# Side-chain changes in a minibinder against C757.05c

Our target, the peptidase M20 domain-containing protein C757.05c from Schizosaccharomyces pombe: GPLNFGYLSWGQHSILEQDSVQLISHQSLLPAGDNLISLHKSLVEIESLGGNEVNVSDFLKSYLESKGLTVELQRVSSNPTVRDNVYAYLGSQRNTKVVLTSHIDTVNPFLPYYIEGDKIHGRGSCDAKSSVAAQIFAMLELMSEGKVQEGDLSLLFVVGEEIDGIGMKTVANKLNADWEVAIFGEPTENKLGVGHKGNFRFDVYAHGKACHSGYPQEGFSAIEFLLRQCVKLMDTDLPKSKLLGPSTINIGTIEGGAAANILAAEAKAEVFIRVAEDIETIRDIAEDLFDTEHSEIKVIQYSPPQYLDYDIPGMDTVVLAYATDIPYLSDRKMKIYLFGPGSIREAHGPNEYVTFSQLFEGLNGYKRMVMYNLR

Our starting design, a minibinder of 114 residues: DEVEITVTYNGETYTYYFETPRKHILFILLLLRRIARRGAKEVTITVTSEDPEALELLAEAIKAALELLGYKSVEITVEGNKVTITAKEGLPSPEELKKALREALELIEKLEKE

Computed backbone of the complex, before any changes:
């Protein structure tokens, strides 16, 4: 029917502020049939823990085809399980001005769907099936309103964001679709993400020569060397970004040695730097301190800070502390936005939820962002 | 006190913000070494700080580092809370760069002990 699922609450905003409707259980107000809430429920109830996404991909293919979209499943892997990205668009034009994109995998463990007050609970209810549902309904509503045509807008849903990033990596390398604007869905409390810090993770392996601790001149302590170099790193003030905030250094683990009376022959540290600015010089520092005759460095992750577009008037902004799949597409010449319902603080925890208002605000936000960029 | 440092070379300008006047010197020195290794014949560094002693310390440290890295003409210009250091005509060998970095670090450590 003509029932606009988000607008029952939105179109009466001032009335709701003066009315006791806010005290009514959200379950008693749920519309029946095919709507934003029922789609979100269907998505959350389908388990899609990382590496096991096939059921949600198959559901999305069937659902989106039933809405008149052309749907491509992009095979990412077949072993040990089938993992497919979902790419959907109107008609036959695969290249579109705007793409709305979110991931369809969730973190462990699975949490059941249920509603409590204004909160919709479940694994993935916020991260990122709230964005998936909101993006789909943004497209469907814009289609029904006659505001998007073939070539304007597409949907891209990827596997593996929370574990290995292989979904978006496969898109970047093999989908062969072009976009002028990408809008990524992640929990941003319905604010435009302005960027996120980079990640520089590395391990340090220090090597010494064991000897009795009473005769240290006959050996070399790997632990002592590693500790001194780590202190030098922590004592180095790294640049901050006015937009992204300060760089941070975390010595996450440190270990070594065999016994108190023996100089340590080996030591190891795991280091994680959240990079605000100039990852190249920060790497030079790490190499100066740790790539020496007494140690070597193994780079685990080396990802520069990411700056994003946030030029849509009237939308609030936020700096994000978490990483996304965006870097796989950052080399393309296009605008990139990050926006979605809910808070990352609830998303990976044991009580993940999104609220009804966050979902509908997200839907409207995606419609606004799409229309802004189609002008 | 926050310190703002801009570095201009090869027609591009990079701006860095630091929380402290002293603990970022290793970062700056390694940045300058990388710039020199890339063959930059002219480097301009501007330091802005509300702490006049920090400005003096950093300006002298940066000048000394640039001279040790082999730049032949290093000039300092002072404008209120801003100091500009311009260095020209430096293309040192890799061995000279390594030696210059160590000597610059030793000088800075002496200056910081005061």
């Amino acid at each position: 029917g003509p029932l606009n699922f988000g607008y029952l609450s939105w179109g009466q905003h001032s009335i709701l502020e003066q009315d006791s409707v806010q005290l009514i259980s959200h379950q008693s107000l749920l519309p029946a049939g095919d709507n934003l809430i029922s789609l979100h429920k269907s998505l959350v109830e389908i388990e899609s823990l990382g590496g096991n996404e096939v059921n949600v991909s198959d559901f999305l293919k069937s659902y989106l085809e039933s809405k008149g979209l052309t749907v491509e499943l992009q095979r990412v892997s077949s072993n040990p399980t089938v993992r497919d990205n979902v790419y959907a668009y109107l008609g036959s034009q695969r290249n579109t001005k705007v793409v709305l994109t979110s991931h369809i995998d969730t973190v462990n463990p699975f949490l059941p769907y249920y509603i409590e007050g204004d909160k919709i609970h479940g694994r993935g209810s916020c991260d990122a099936k709230s964005s998936v549902a909101a993006q789909i309904f943004a497209m469907l509503e814009l289609m029904s309103e006659g505001k998007v045509q073939e070539g304007d807008l597409s949907l891209l849903f990827v596997v593996g964001e929370e574990i290995d990033g292989i979904g978006m990596k496969t898109v970047a390398n093999k989908l062969n679709a072009d976009w002028e604007v990408a809008i990524f869905g992640e929990p941003t409390e319905n604010k435009l993400g302005v960027g996120h810090k980079g990640n520089f993770r590395f391990d340090v392996y220090a090597h010494g020569k064991a000897c009795h601790s009473g005769y240290p001149q006959e050996g070399f302590s790997a632990i002592e060397f590693l500790l001194r170099q780590c202190v030098k790193l922590m004592d180095t003030d790294l640049p901050k970004s006015k937009l992204l905030g300060p760089s941070t250094i975390n010595i996450g683990t440190i270990e070594g040695g065999a016994a108190a009376n023996i100089l340590a022959a080996e030591a190891k540290a795991e280091v994680f730097i959240r990079v605000a600015e100039d990852i190249e010089t920060i790497r030079d520092i790490a190499e100066d301190l740790f790539d020496t005759e007494h140690s070597e460095i193994k780079v685990i992750q080396y990802s520069p800070p990411q700056y994003l577009d946030y030029d849509i008037p009237g939308m609030d902004t936020v700096v994000l502390a978490y990483a996304t799949d965006i870097p796989y597409l950052s080399d393309r010449k296009m605008k990139i936005y990050l926006f979605g319902p809910g808070s990352i603080r609830e998303a990976h925890g044991p009580n993940e939820y999104v609220t009804f208002s966050q979902l509908f605000e997200g839907l409207n936000g995606y419609k606004r962002m799409v229309m802004y960029n189609l002008r | 006190d926050e310190v703002e440092i801009t570095v201009t070379y090869n027609g591009e300008t990079y701006t860095y913000y630091f929380e402290t006047p002293r603990k970022h010197i290793l970062f700056i020195l390694l940045l300058l070494r990388r710039i020199a290794r890339r063959g930059a014949k002219e480097v301009t560094i501007t330091v802005t700080s509300e702490d006049p002693e920090a400005l003096e310390l950093l300006a002298e440290a940066i000048k000394a580092a640039l001279e040790l890295l082999g730049y032949k003409s290093v000039e300092i210009t002072v404008e209120g809370n801003k100091v500009t250091i311009t260095a020209k005509e430096g293309l040192p060998s890799p061995e000279e760069l390594k030696k210059a970095l160590r000597e610059a670090l030793e000088l800075i450590e002496k200056l910081e002990k005061e």

Let me begin with the site. The binder's second strand lay along a target loop running from Asp235 to Lys242. Its first helix rested against a target helix, where Thr281 and Ile285 sat among the acidic Glu280, Asp284 and Asp288.

Every structure and outcome here was computed, with a prediction rather than an assay deciding each comparison. Each round made one change to the best binder so far, which I'll call the current lead.

## Round 1: F27R

Phe27, on the binder's first helix, touched the target's Pro239, Asp278, Thr281 and Ile285. The sequence containing F27R was predicted to bind far more loosely, so the starting design remained the current lead.

The variant could not be placed reliably on the target. The ring had bridged the site's loop and helix, and a charged group was probably costly to bury between a proline and an isoleucine.

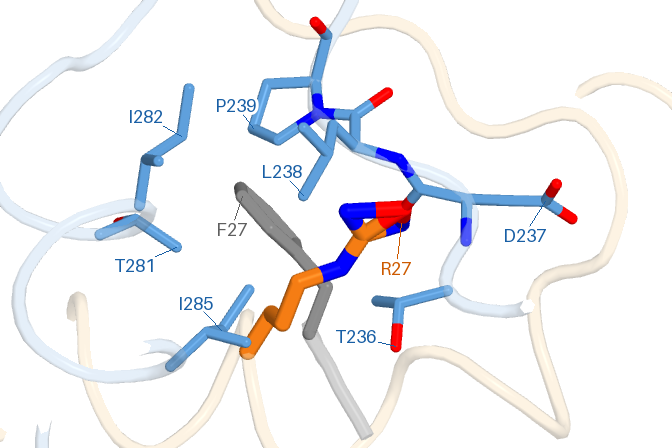
F27R near the target's Pro239, Thr281 and Ile285, with the old side chain gray, the new one orange and target residues blue. Throughout, dashed lines are the polar contacts of just the one model drawn; a bond that most other predictions lack is treated as absent in the text.

## Round 2: L30I

One helical turn along, the binder's Leu30 lay against the target's Asp284, Ile285 and Asp288. In terms of predicted binding, L30I was an improvement, and this variant became the current lead.

Ile30 kept those neighbours and added the target's Thr281, while binder Arg33 gained a salt bridge to target Asp288. Branching closer to the backbone may have fitted this surface more snugly.

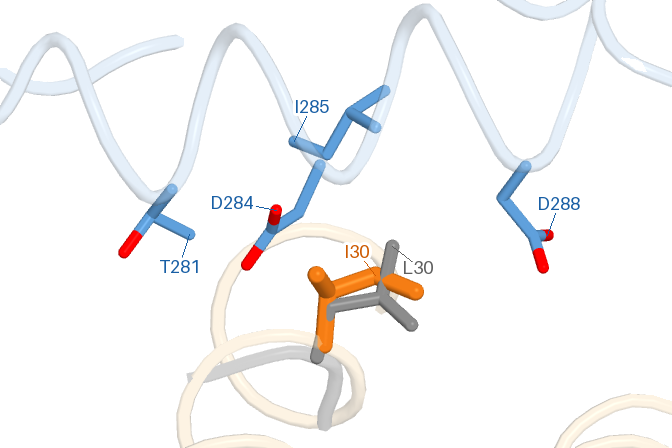
L30I with the target's Thr281, Asp284, Ile285 and Asp288.

## Round 3: Y16K

On the binder's second strand, Tyr16 rested against the target's Pro239, Glu277 and Asp278, hydrogen-bonding to the last. The computation for Y16K gave much weaker binding, and tyrosine stayed.

No dependable arrangement of the complex emerged. You might expect lysine to suit those acids, but its charge apparently could not replace a ring that both covered proline and offered a hydroxyl.

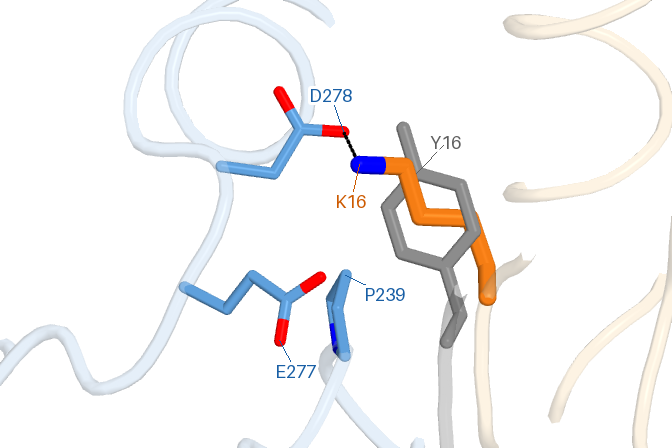
Y16K beside the target's Pro239, Glu277 and Asp278.

## Round 4: H24R

His24, on the binder's first helix, only grazed the target's Asp237. My reading of the prediction was that H24R weakened binding greatly, and the current lead stood.

The variant's placement was too uncertain to yield contacts. Perhaps the long, charged arginine was hard to accommodate, since losing so faint a contact would hardly explain the result.

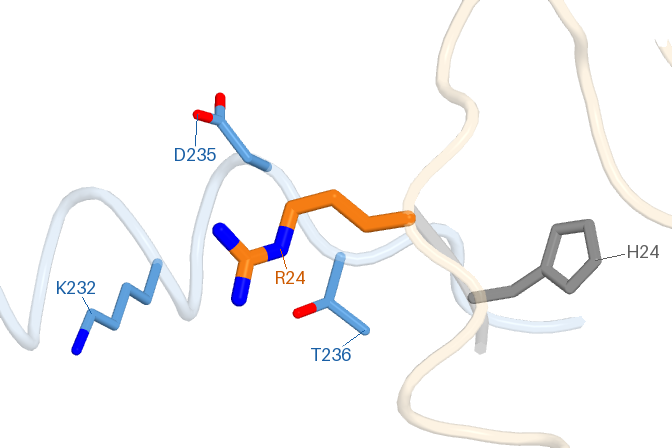
H24R, with the old binder overlaid on the new pose, near the target's Lys232, Asp235 and Thr236.

## Round 5: H24A

The same binder histidine, at the fringe of target Asp237, next became alanine. The sequence containing H24A was modelled as binding about as tightly as the current lead, and was not carried forward.

Ala24 likewise just brushed Asp237. Binder Phe27 gained contact with target Ile282, but binder Thr20 lost a hydrogen bond to target Asp237, and binder Ile30 lost touch with target Asp288. These shifts may have offset one another.

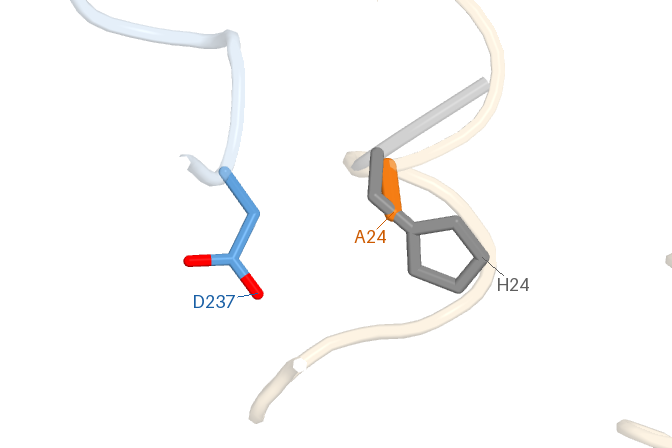
H24A next to the target's Asp237.

## Round 6: I30R

The binder's Ile30 sat against the target's Thr281, Asp284, Ile285 and Asp288. For predicted binding, I30R was a large step backward, so isoleucine remained.

There was no trustworthy bound structure to inspect. Taking leucine, isoleucine and arginine together, I inferred that compact nonpolar packing mattered more here than a charge complementary to the nearby aspartates.

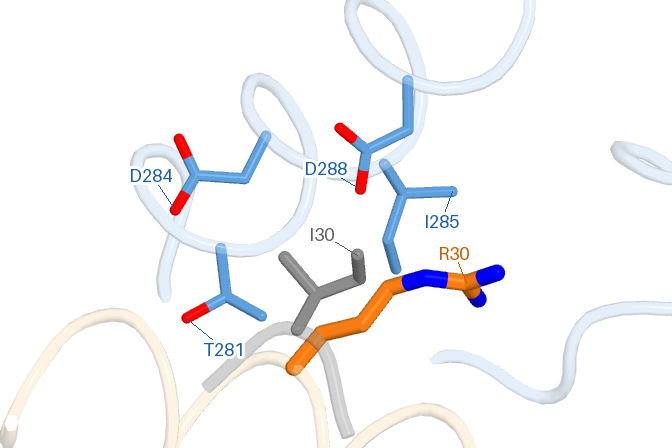
I30R among the target's Thr281, Asp284, Ile285 and Asp288.

## Round 7: E2Y

Glu2, in a loop at the binder's amino terminus, leaned on the target's Lys240. Computed binding for E2Y came out weaker, and the change was dropped.

Tyr2 found no lasting partner. Binder Asp1 took up a salt bridge with target Lys240, while binder Tyr17 stopped packing against that lysine and gained a hydrogen bond to target Lys242. Removing a negative charge near two lysines plausibly cost more than the rearrangement returned.

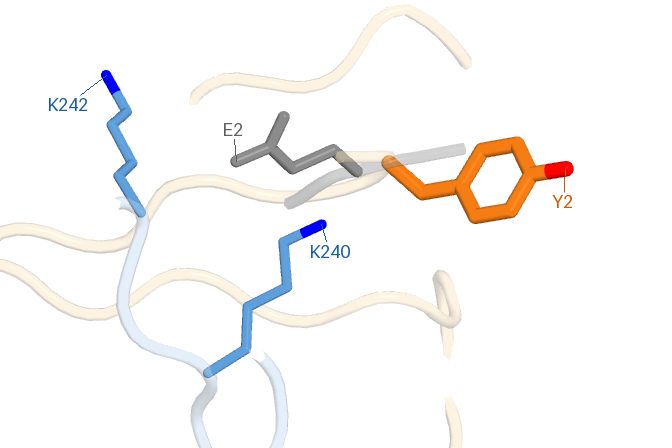
E2Y with the target's Lys240 and Lys242.

## Round 8: H24S

The binder's His24, still scarcely reaching target Asp237, now became serine. Going by the prediction, my guess was that H24S strengthened binding. It joined L30I in the current lead.

Ser24 also only skimmed Asp237, and the binder's Thr20 and Ile30 lost the same contacts as with alanine, so the contacts did not explain the gain. A small polar side chain may have suited this spot better than histidine, nonpolar alanine or long arginine.

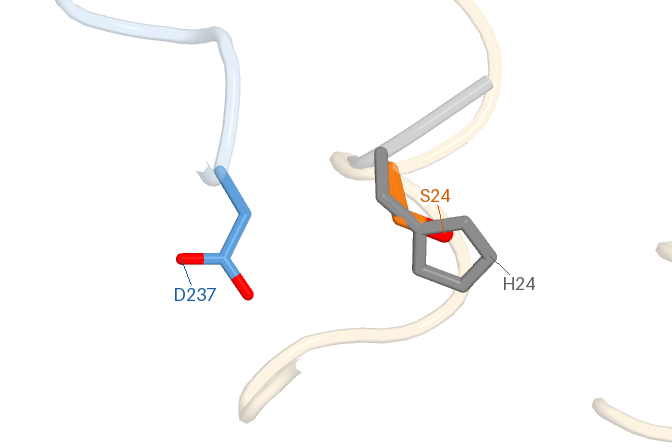
H24S beside the target's Asp237.

## Round 9: T20Y

Thr20, in a binder loop, touched the target's Asp237 and made a backbone hydrogen bond to it. The sequence containing T20Y was expected to bind with roughly unchanged tightness, and threonine was retained.

Tyr20 preserved both interactions. Among other shifts, binder Glu2 gained a salt bridge to target Lys242, while binder Arg34 lost one to target Asp284. A position working through its backbone could presumably tolerate a different side chain.

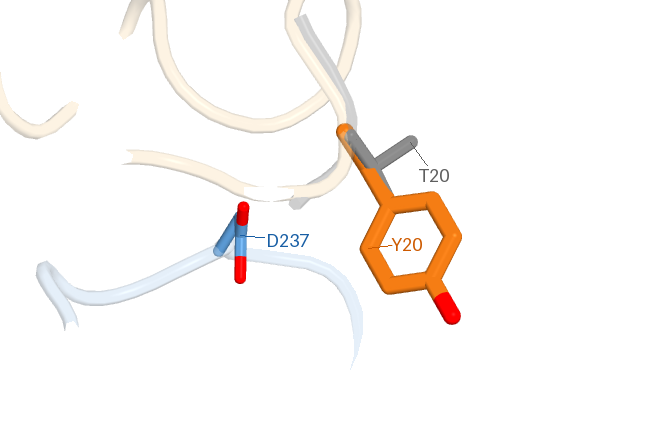
T20Y alongside the target's Asp237.

## Round 10: L26T

In the current lead, Leu26 on the first helix lay against the target's Thr236. In terms of modelled binding, L26T was a step backward, and it was set aside.

Thr26 hardly reached Thr236, although binder Phe27 picked up target Ile282. The shorter side chain probably left this part of the site poorly covered.

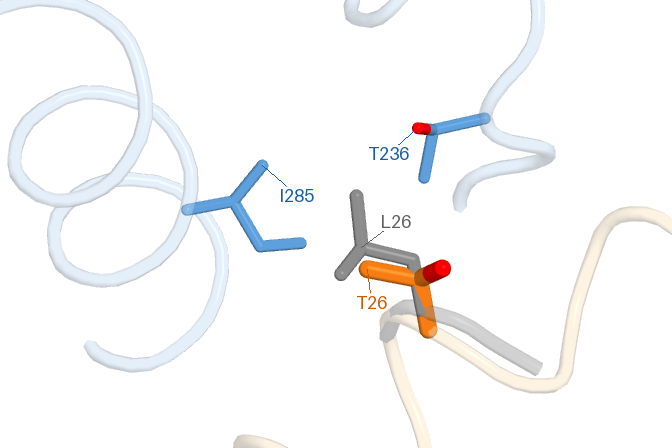
L26T near the target's Thr236 and Ile285.

## Round 11: L26Y

The binder's Leu26, still resting on target Thr236, then became tyrosine. The computed result for L26Y was tighter binding, and it entered the current lead alongside L30I and H24S.

Tyr26 kept Thr236, extended to the target's Ile285 and Leu289, and hydrogen-bonded to its Asp288, which binder Ile30 also touched again. Reach seemed to matter: where threonine had fallen short, the ring spanned loop and helix and brought a hydroxyl to an acid.

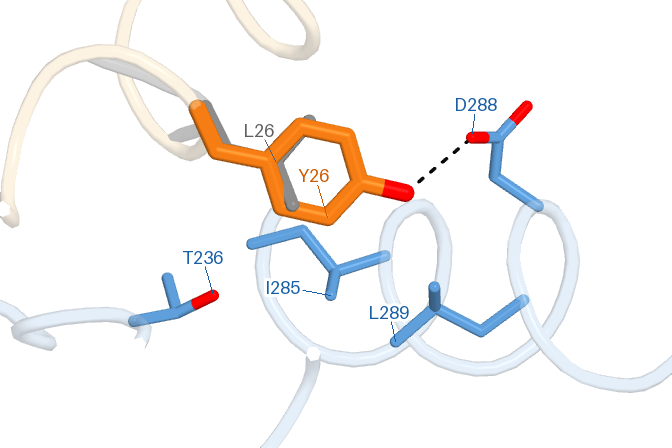
L26Y with the target's Thr236, Ile285, Asp288 and Leu289.

## Round 12: R38K

Farther along the binder's first helix, Arg38 formed a salt bridge with the target's Glu280. I took from the prediction that R38K left binding about the same, and the current lead kept arginine.

Lys38 made no persistent contact, and binder Arg34 also lost its bridge to Glu280. Meanwhile the target's Lys232 gained packing from binder Tyr26 and a salt bridge from binder Glu109, which may have compensated.

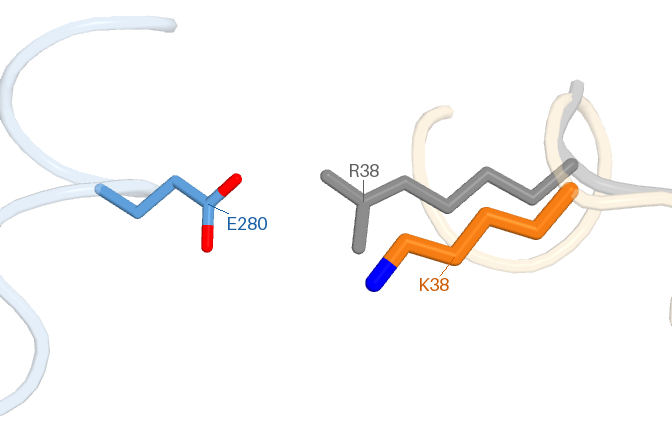
R38K near the target's Glu280.

## Round 13: R33Y

Arg33, on the same binder helix, made a salt bridge to the target's Asp288. The sequence containing R33Y was predicted to bind about as tightly as the current lead, and was not adopted.

Tyr33 had no stable target contact, but binder Arg102 paired with Asp288, and binder Glu109 with target Lys232. The original bridge therefore looked replaceable.

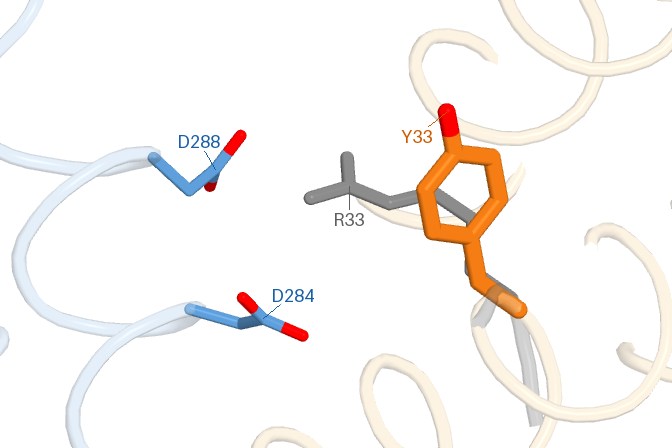
R33Y with the target's Asp284 and Asp288.

## Round 14: K23S

Lys23, early in the binder's first helix, touched the target's Asp235 and Asp237 and shared a backbone-to-backbone hydrogen bond with the latter. In terms of predicted binding, K23S was probably a step backward, so lysine stayed.

Ser23 kept both interactions with Asp237 and hydrogen-bonded to the backbone of Asp235 instead of packing against it. Any loss may have come from removing a long, positive side chain between two acids.

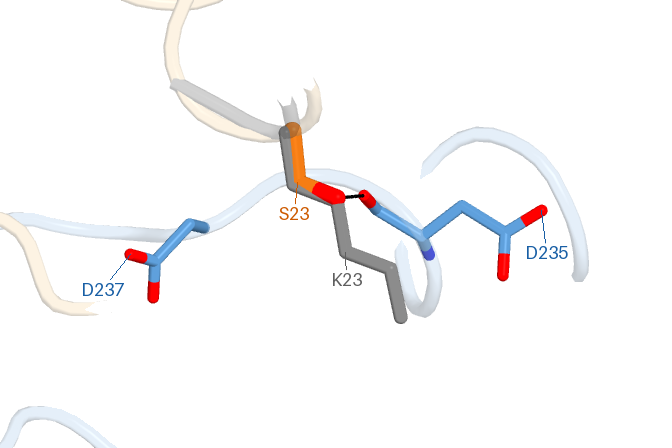
K23S beside the target's Asp235 and Asp237.

## What this target wants from a binder

The best design emerged in round 11, carrying H24S, L26Y and L30I. Its predicted binding was far better than that of the start, and its interface was modelled with confidence.

Its sequence: DEVEITVTYNGETYTYYFETPRKSIYFILILLRRIARRGAKEVTITVTSEDPEALELLAEAIKAALELLGYKSVEITVEGNKVTITAKEGLPSPEELKKALREALELIEKLEKE

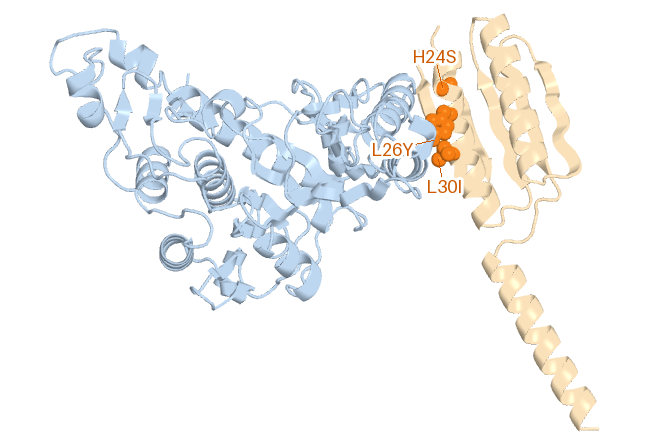
The whole final complex, with the target pale blue, the binder pale orange and the side chains from H24S, L26Y and L30I as orange spheres.

The predictions favored an uncharged core on the binder: aromatic Tyr16 and Phe27 around target Pro239, compact Ile30 against the target helix, and Tyr26 reaching from loop to helix. Beside that core they preferred small, polar serine at binder position 24, for reasons the contacts left open.

Along the target loop, the favored design made backbone hydrogen bonds through binder positions 17, 19, 20 and 23. At the rim, the predictions leaned toward complementary charges, with binder Glu2 near target Lys240 and probably binder Lys23 near the loop's aspartates. Binder positions 20, 33 and 38 each tolerated the one substitute tried.

They argued against shortening position 26 to threonine or trading the acid at 2 for tyrosine. Above all, they disfavored long, positive side chains at binder positions 16, 24, 27 and 30, however inviting the target's nearby acids looked.